The target is a DUF1659 domain-containing protein from Peptococcus simiae: MALTLKSKRLRVAMNVGEDAKGKKRIRSRSFANINFDANESQLHSACTAVASLLTGSPDEFSLVTENVLTAG

The starting binder is a nanobody, numbered sequentially along its chain: QVQLQESGGGLVQPGGSLRLSCAASGLTSSDYLFGWFRQAPGKEREFVAMINDILHLIDYADSVKGRFTISRDNGKNTVYLQMDSLKPEDTAVYYCAALGVYRDGINPYRVEYSWGQGTQVTVSS

Structure prediction before any mutation:
């Protein structure tokens, strides 16, 4: 039984203020097809740099992976 | 010290093309984010495009999507901006930037920009 990595996607979520009810408004930017060899430190540094270019303040950085389950 | 040197600016007619180059030296790691920014007279500097080659991250300002292409030649440490279908509103000084991340605490990270001197792009009929 094995997980085989199919894809990685990086998501940078920014807090861009509040709506009329005082709830946070989140605007996300996603980057598909990121390099499989990137380690977590590199990914976090890149998210930090990307966030510095975007309106608002960082809310959450996430790595989304898709894996294939195979009989192994 | 990261040092950046832009070239390739000039005068071009609307609809024309230019390719900007940014030669980088003094890189201390492989995970810099590179960007192009521009500043028109009387306006603040604005983001144009970014690339992180290791992560395959590329993005553009909405105003240039489909017309501009950022790329990097890792063998020469050179970042390019191919500008097609140029419009008068693209007239500006274009700056190359390298963004390094410094970790000086648990959660807040500091981003440090290194800037080139700029190259003038003028789009005029």
């Amino acid at each position: 039984m094995a997980l085989t990595l199919k894809s990685k996607r990086l998501r940078v979520a920014m807090n861009v203020g509040e709506d009329a009810k005082g709830k946070k408004r989140i605007r996300s930017r996603s980057f598909a097809n990121i390099n499989f060899d990137a380690n977590e430190s590199q990914l976090h540094s890149a998210c930090t740099a990307v966030a510095s270019l975007l309106t608002g303040s960082p809310d959450e950085f996430s790595l989304v992976t898709e894996n294939v389950l195979t009989a192994g | 010290q990261v040092q950046l040197q832009e070239s390739g600016g000039g005068l071009v007619q609307p609809g024309g093309s230019l390719r900007l180059s940014c030669a980088a030296s003094g890189l201390t790691s492989s995970d810099y984010l590179f960007g192009w920014f521009r500043q028109a007279p009387g306006k603040e500097r604005e983001f144009v495009a970014m690339i992180n080659d290791i992560l395959h991250l590329i993005d553009y300002a909405d105003s240039v999507k489909g017309r501009f292409t950022i790329s990097r030649d890792n063998g020469k440490n050179t970042v390019y901006l191919q500008m097609d279908s140029l419009k008068p509103e693209d007239t500006a000084v274009y700056y190359c930037a390298a963004l390094g991340v410094y970790r000086d605490g648990i959660n807040p990270y500091r981003v440090e920009y290194s800037w080139g001197q700029g190259t003038q792009v003028t789009v005029s009929s």

All structures and mutation effects here come from computation, not from experiment.

Q: Is N52Y predicted to be deleterious to binding?

A: Yes, deleterious. The binder's Asn52, in CDR2, only grazes the target's Ala46, yet with tyrosine there the complex cannot be modelled reliably. There may be too little room for an aromatic ring. The starting design remains our template, the best design so far.

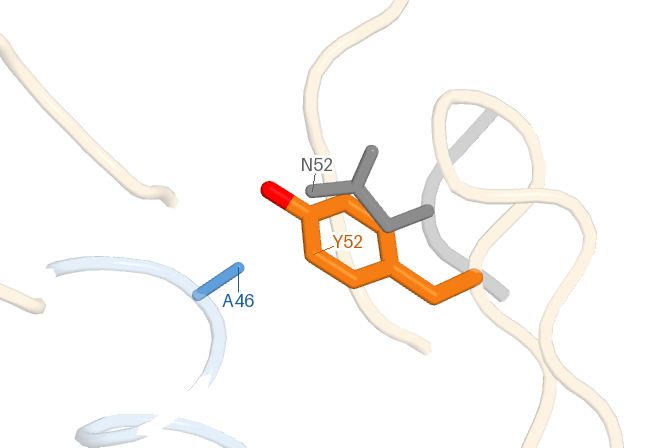
N52Y near the target's Ala46, with the old side chain in gray, the new one in orange and target residues in blue. Throughout, dashed lines are the polar contacts of just the one model drawn; the text goes by what most predictions agree on, which may be fewer bonds.

Q: Would the Y109E mutant hurt the binder's grip on the target?

A: No, it is predicted to improve it. In CDR3, Tyr109 rests against the target's His44, whereas Glu109 hydrogen-bonds to His44, Ser45 and Thr48 and packs against Thr48. The binder's Tyr113 also gains contacts with the target's Ser52. This polar stretch of helix may prefer a smaller polar side chain to tyrosine. Y109E joins the template.

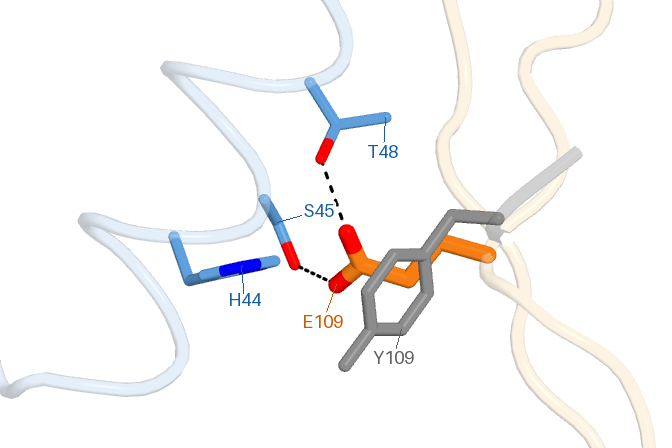
Y109E beside the target's His44, Ser45 and Thr48.

Q: True or false: L55N strengthens binding to the target.

A: False; predicted binding gets much weaker. The template's Leu55, in CDR2, makes a backbone-to-backbone hydrogen bond with the target's Asn35 and lies against Ala38 and Gln42. The mutant has no dependable binding pose. Asparagine is similar in size but polar, which suggests that this spot needs a hydrophobic side chain.

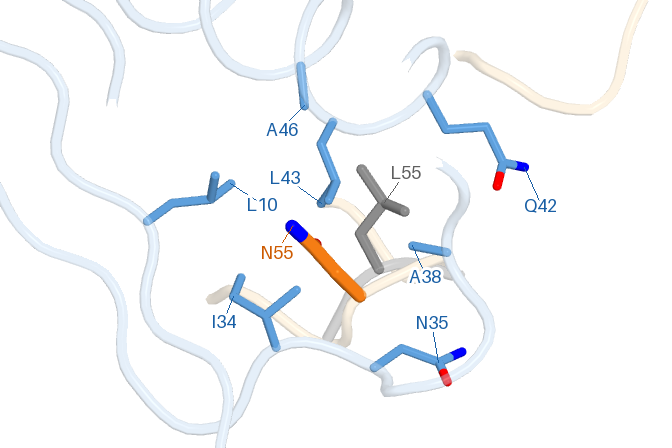
L55N laid onto the template's pose, among target residues including Asn35, Ala38, Gln42 and Leu43.

Q: True or false: with H56G, the binder no longer binds as well as the template.

A: False; it is expected to bind about as well. The binder's His56 leans on the target's Asn35, while glycine just skims the stretch from Ala32 to Asn35. The ring seems to add little. With no clear gain, the template keeps His56.

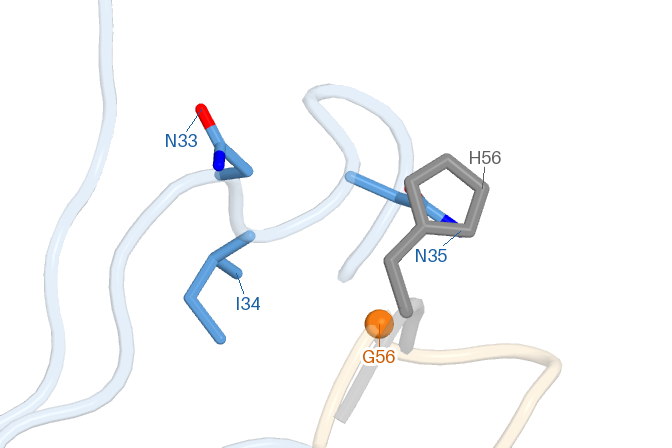
H56G alongside the target's Asn33, Ile34 and Asn35.

Q: What happens to affinity when L55R and Y113R are introduced together?

A: Predicted affinity falls sharply. In the template, Leu55 sits against the target's Ala38 and Gln42, while Tyr113 hydrogen-bonds to the target's Ser52 and touches Leu53. The double mutant cannot be placed with confidence. Burying a charge at position 55 is a plausible cost, but either arginine could be responsible.

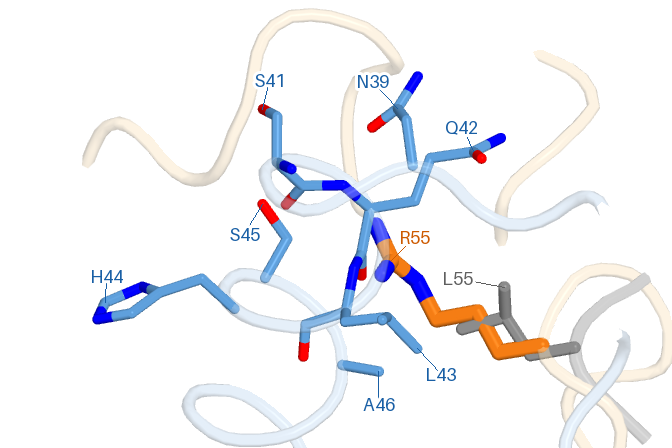
L55R laid onto the template's pose, near target residues including Gln42, Leu43 and Ala46.

Q: Is predicted binding better after L33V, or not?

A: Not. It's worse. Both leucine and valine at this CDR1 position touch the target's Ala49, although the binder's Leu55 loses contact with the target's Ala38. The shorter valine may fill the space against the helix less well, but the contacts give no firm explanation.

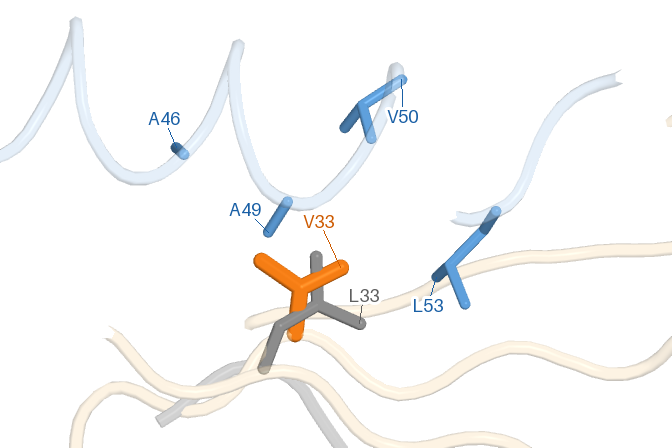
L33V facing the target's Ala46, Ala49, Val50 and Leu53.

Q: Is the combination of I58Y and Y113T deleterious to binding?

A: No; it is predicted to be advantageous. Binder position 58 hardly reaches the target's Phe31 with either side chain, and Thr113 gives up tyrosine's contacts with the target's Ser52 and Leu53. The binder's Leu55 picks up the target's Leu43, while its Met50 loses the target's Phe31, Val50 and Leu53. These changes don't explain the gain, and neither mutation can be credited alone. Both enter the template.

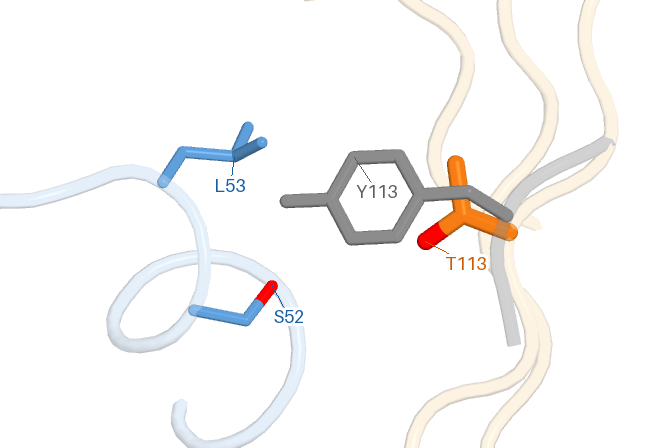
Y113T next to the target's Ser52 and Leu53.

Q: Would the R103G mutant hurt the binder's grip?

A: No, binding is expected to hold steady. Arg103, in CDR3, only brushes the target's His44 in this template, and glycine makes no lasting contact, so there is apparently little to lose. Arg103 stays.

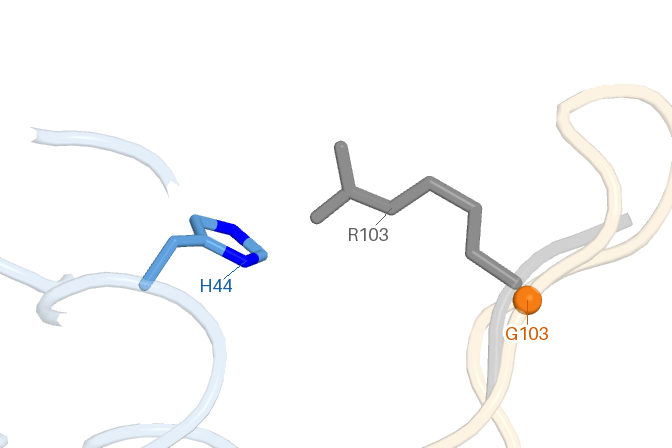
R103G near the target's His44.

Q: True or false: L57F strengthens binding.

A: False; modelled binding gets far weaker. The binder's Leu57 nestles against the target's Phe31 and Val50. Phenylalanine keeps both and also reaches Leu10, Ile34 and Ala46, while the binder's Leu55 loses the target's Leu43. More contacts need not mean a better fit: the ring may crowd this hydrophobic patch and disturb the neighboring part of CDR2.

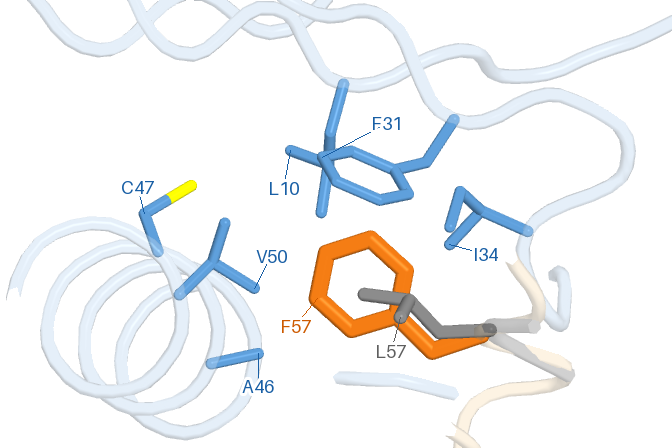
L57F among target residues including Leu10, Phe31, Ile34 and Val50.

Q: True or false: with L33W and D59E, the binder no longer binds as well as the template.

A: True, it is predicted to bind much less well. The template's Leu33 meets the target's Ala49 and Val50, and its Asp59 forms a salt bridge with the target's Arg29 and touches Phe31. No convincing pose emerges for the mutant. Since glutamate keeps the charge, the bulky tryptophan is the likelier culprit, though it is not tested alone.

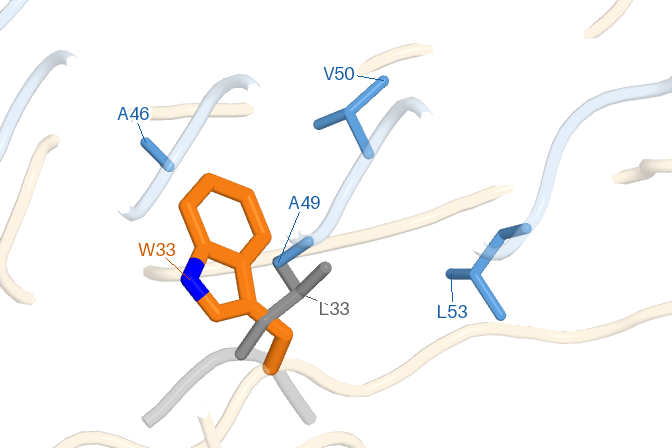
L33W with the target's Ala46, Ala49, Val50 and Leu53.

Q: What happens to affinity when L55V is introduced?

A: Computed affinity rises. Val55 preserves the backbone hydrogen bond to the target's Asn35 and the packing against Ala38, Gln42 and Leu43, and adds Ala46. The binder's Met50 regains the target's Phe31 and Val50, and its Ile54 now meets the target's Gln42. A more compact hydrophobic side chain probably lets CDR2 settle more snugly. L55V is carried forward.

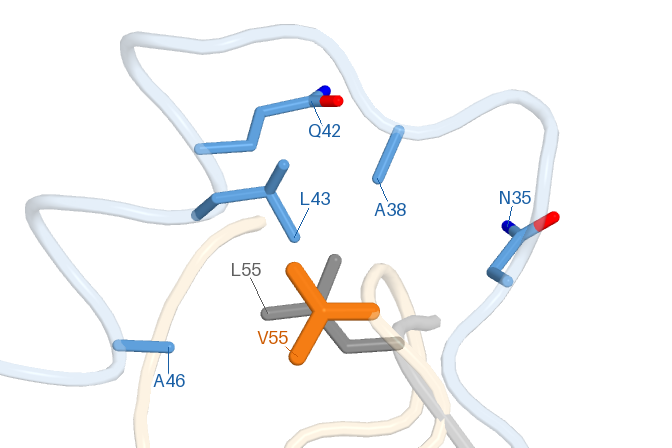
L55V amid the target's Asn35, Ala38, Gln42, Leu43 and Ala46.

Q: Is binding better after H56G on this updated template, or not?

A: Not better; the prediction is essentially unchanged. Glycine again trades histidine's packing against the target's Asn35 for glancing contacts. The binder's Asp53 gains a backbone hydrogen bond to Asn35, with no evident net benefit, and the template is unchanged.

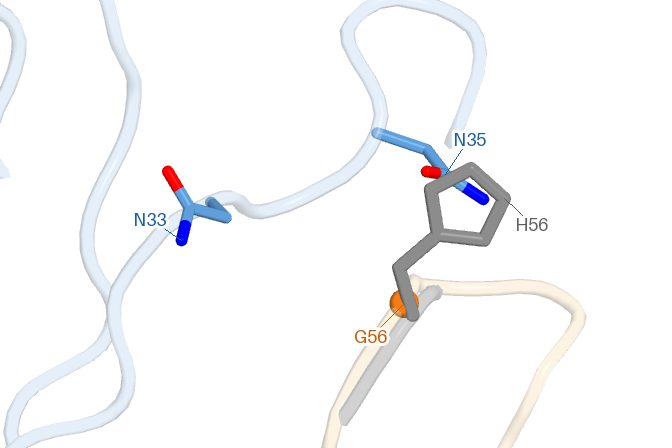
H56G beside the target's Asn33 and Asn35.

Q: Is E109H deleterious to binding?

A: No, it is predicted to be neutral. The binder's Glu109 hydrogen-bonds to the target's His44 and Thr48, which histidine scarcely touches. Those bonds therefore look dispensable, and the earlier gain from Y109E may owe more to removing tyrosine. Glu109 stays in the template.

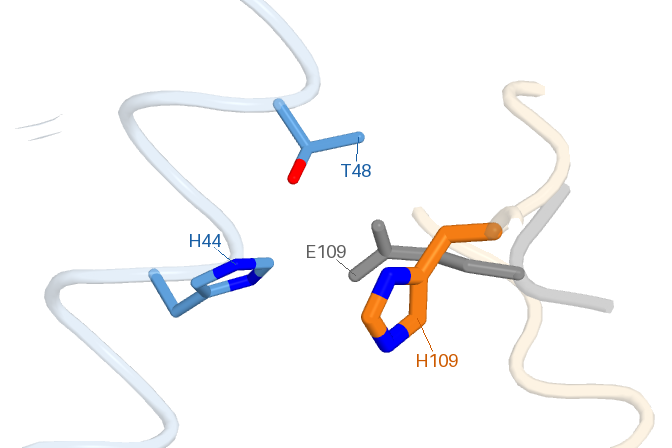
E109H near the target's His44 and Thr48.

Q: Would the mutant carrying V55L and V111T hurt the binder's grip?

A: Yes, it would greatly weaken predicted binding. Leu55 keeps the backbone bond to the target's Asn35 but loses Ala38 and Ala46, and Thr111 loses valine's packing against the target's Thr48 and Ser52. The binder shifts, and its Leu99 and Val101 let go of the target's Leu53 and Thr48, respectively. Undoing L55V probably explains part of the drop, and a polar hydroxyl at 111 may add to it.

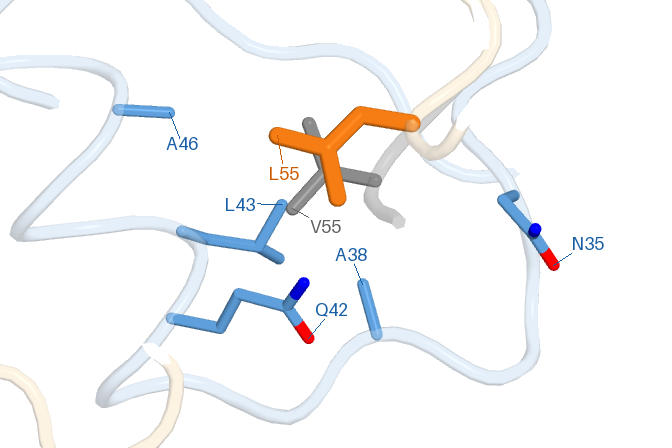
V55L with the target's Asn35, Ala38, Gln42, Leu43 and Ala46.

Q: True or false: D31S together with H56G strengthens binding.

A: False; modelled binding is essentially unchanged. Asp31, in CDR1, lightly touches the target's Gln42 and Ser45, and serine grazes only Gln42. Gly56 behaves as it did alone, so D31S appears neutral too. Neither is kept.

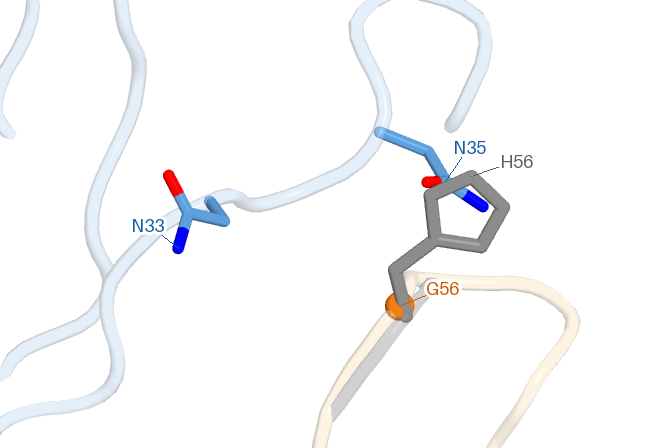
H56G by the target's Asn33 and Asn35.

Q: True or false: with Y58V and V101P, the binder no longer binds as well as the template.

A: True, it is predicted to bind less well. Binder position 58 stays at the fringe of the target's Phe31. In CDR3, however, Val101 packs against the target's Ser45, Thr48 and Ala49, and proline holds none of these. The binder's Glu109 also loses its hydrogen bond to Thr48. Proline's constrained backbone may reshape the loop, though Y58V could contribute.

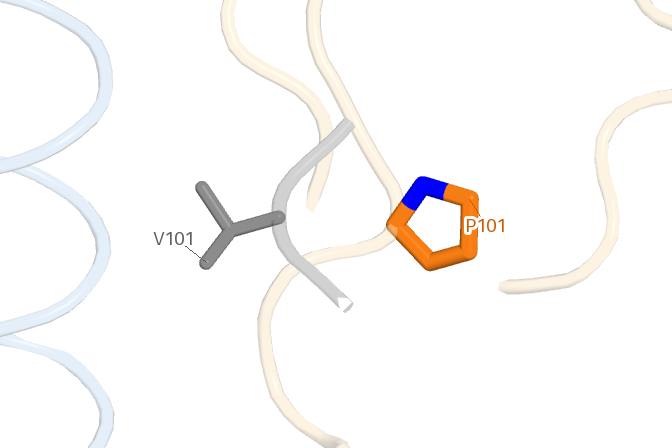
V101P with the template laid onto the mutant's pose, and no target residue close enough to draw.

Q: What happens to affinity when D31S and Y58L are introduced?

A: Predicted affinity holds steady. The binder's Ser31 drops aspartate's faint contacts with the target's Gln42 and Ser45, and its Leu58, like tyrosine, only skims the target's Phe31. Both positions seem peripheral, and the template stands.

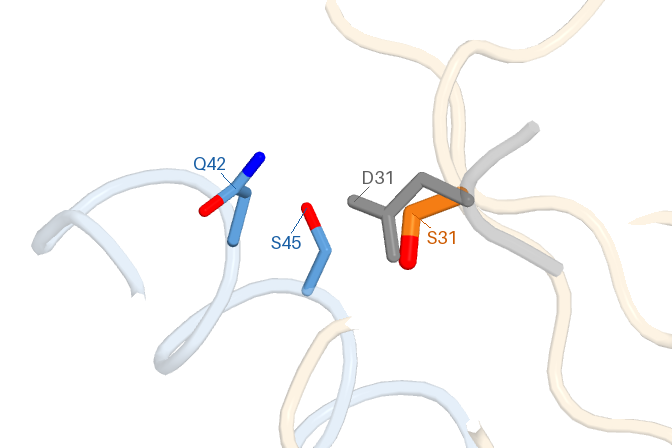
D31S near the target's Gln42 and Ser45.

The best design carries L55V, I58Y, Y109E and Y113T. Its interface is modelled with confidence, and it is predicted to bind far better than the starting nanobody.

Its sequence is: QVQLQESGGGLVQPGGSLRLSCAASGLTSSDYLFGWFRQAPGKEREFVAMINDIVHLYDYADSVKGRFTISRDNGKNTVYLQMDSLKPEDTAVYYCAALGVYRDGINPERVETSWGQGTQVTVSS

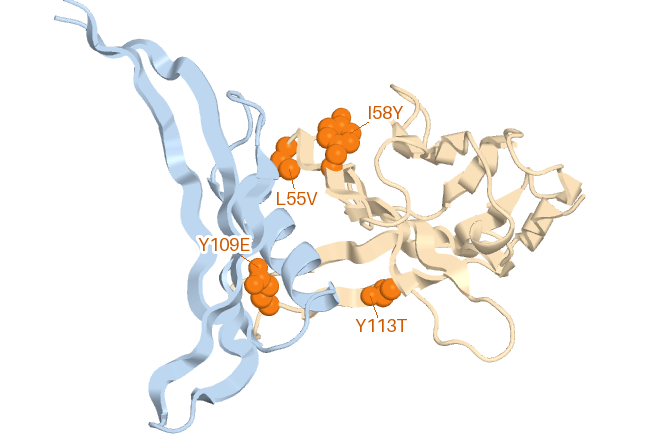
The final complex, with the target in pale blue, the binder in pale orange and the side chains that differ from the start as orange spheres.

So what does this target want? The predictions favor modestly sized hydrophobic side chains along its helix. The clearest case is binder position 55, where valine beats leucine while the backbone bonds to the target's Asn35. Leu33, Met50 and Leu57 of the binder cover the patch around the target's Phe31, Ala49 and Val50. The binder's Phe37, Leu99, Val101 and Val111 extend that packing along the target helix from Ser45 to Leu53.

At the polar edge near the target's His44, the predictions favor glutamate over tyrosine at binder position 109, with histidine doing about as well as glutamate. Binder positions 31, 56, 58 and 103 tolerate some change, and 113 does not need tyrosine.

They disfavor aromatic rings at binder positions 52 and 57, asparagine at 55, and shortening Leu33 to valine. Tryptophan at 33, arginine at 55, proline at 101 and threonine at 111 also look best avoided, although that evidence comes only from double mutants.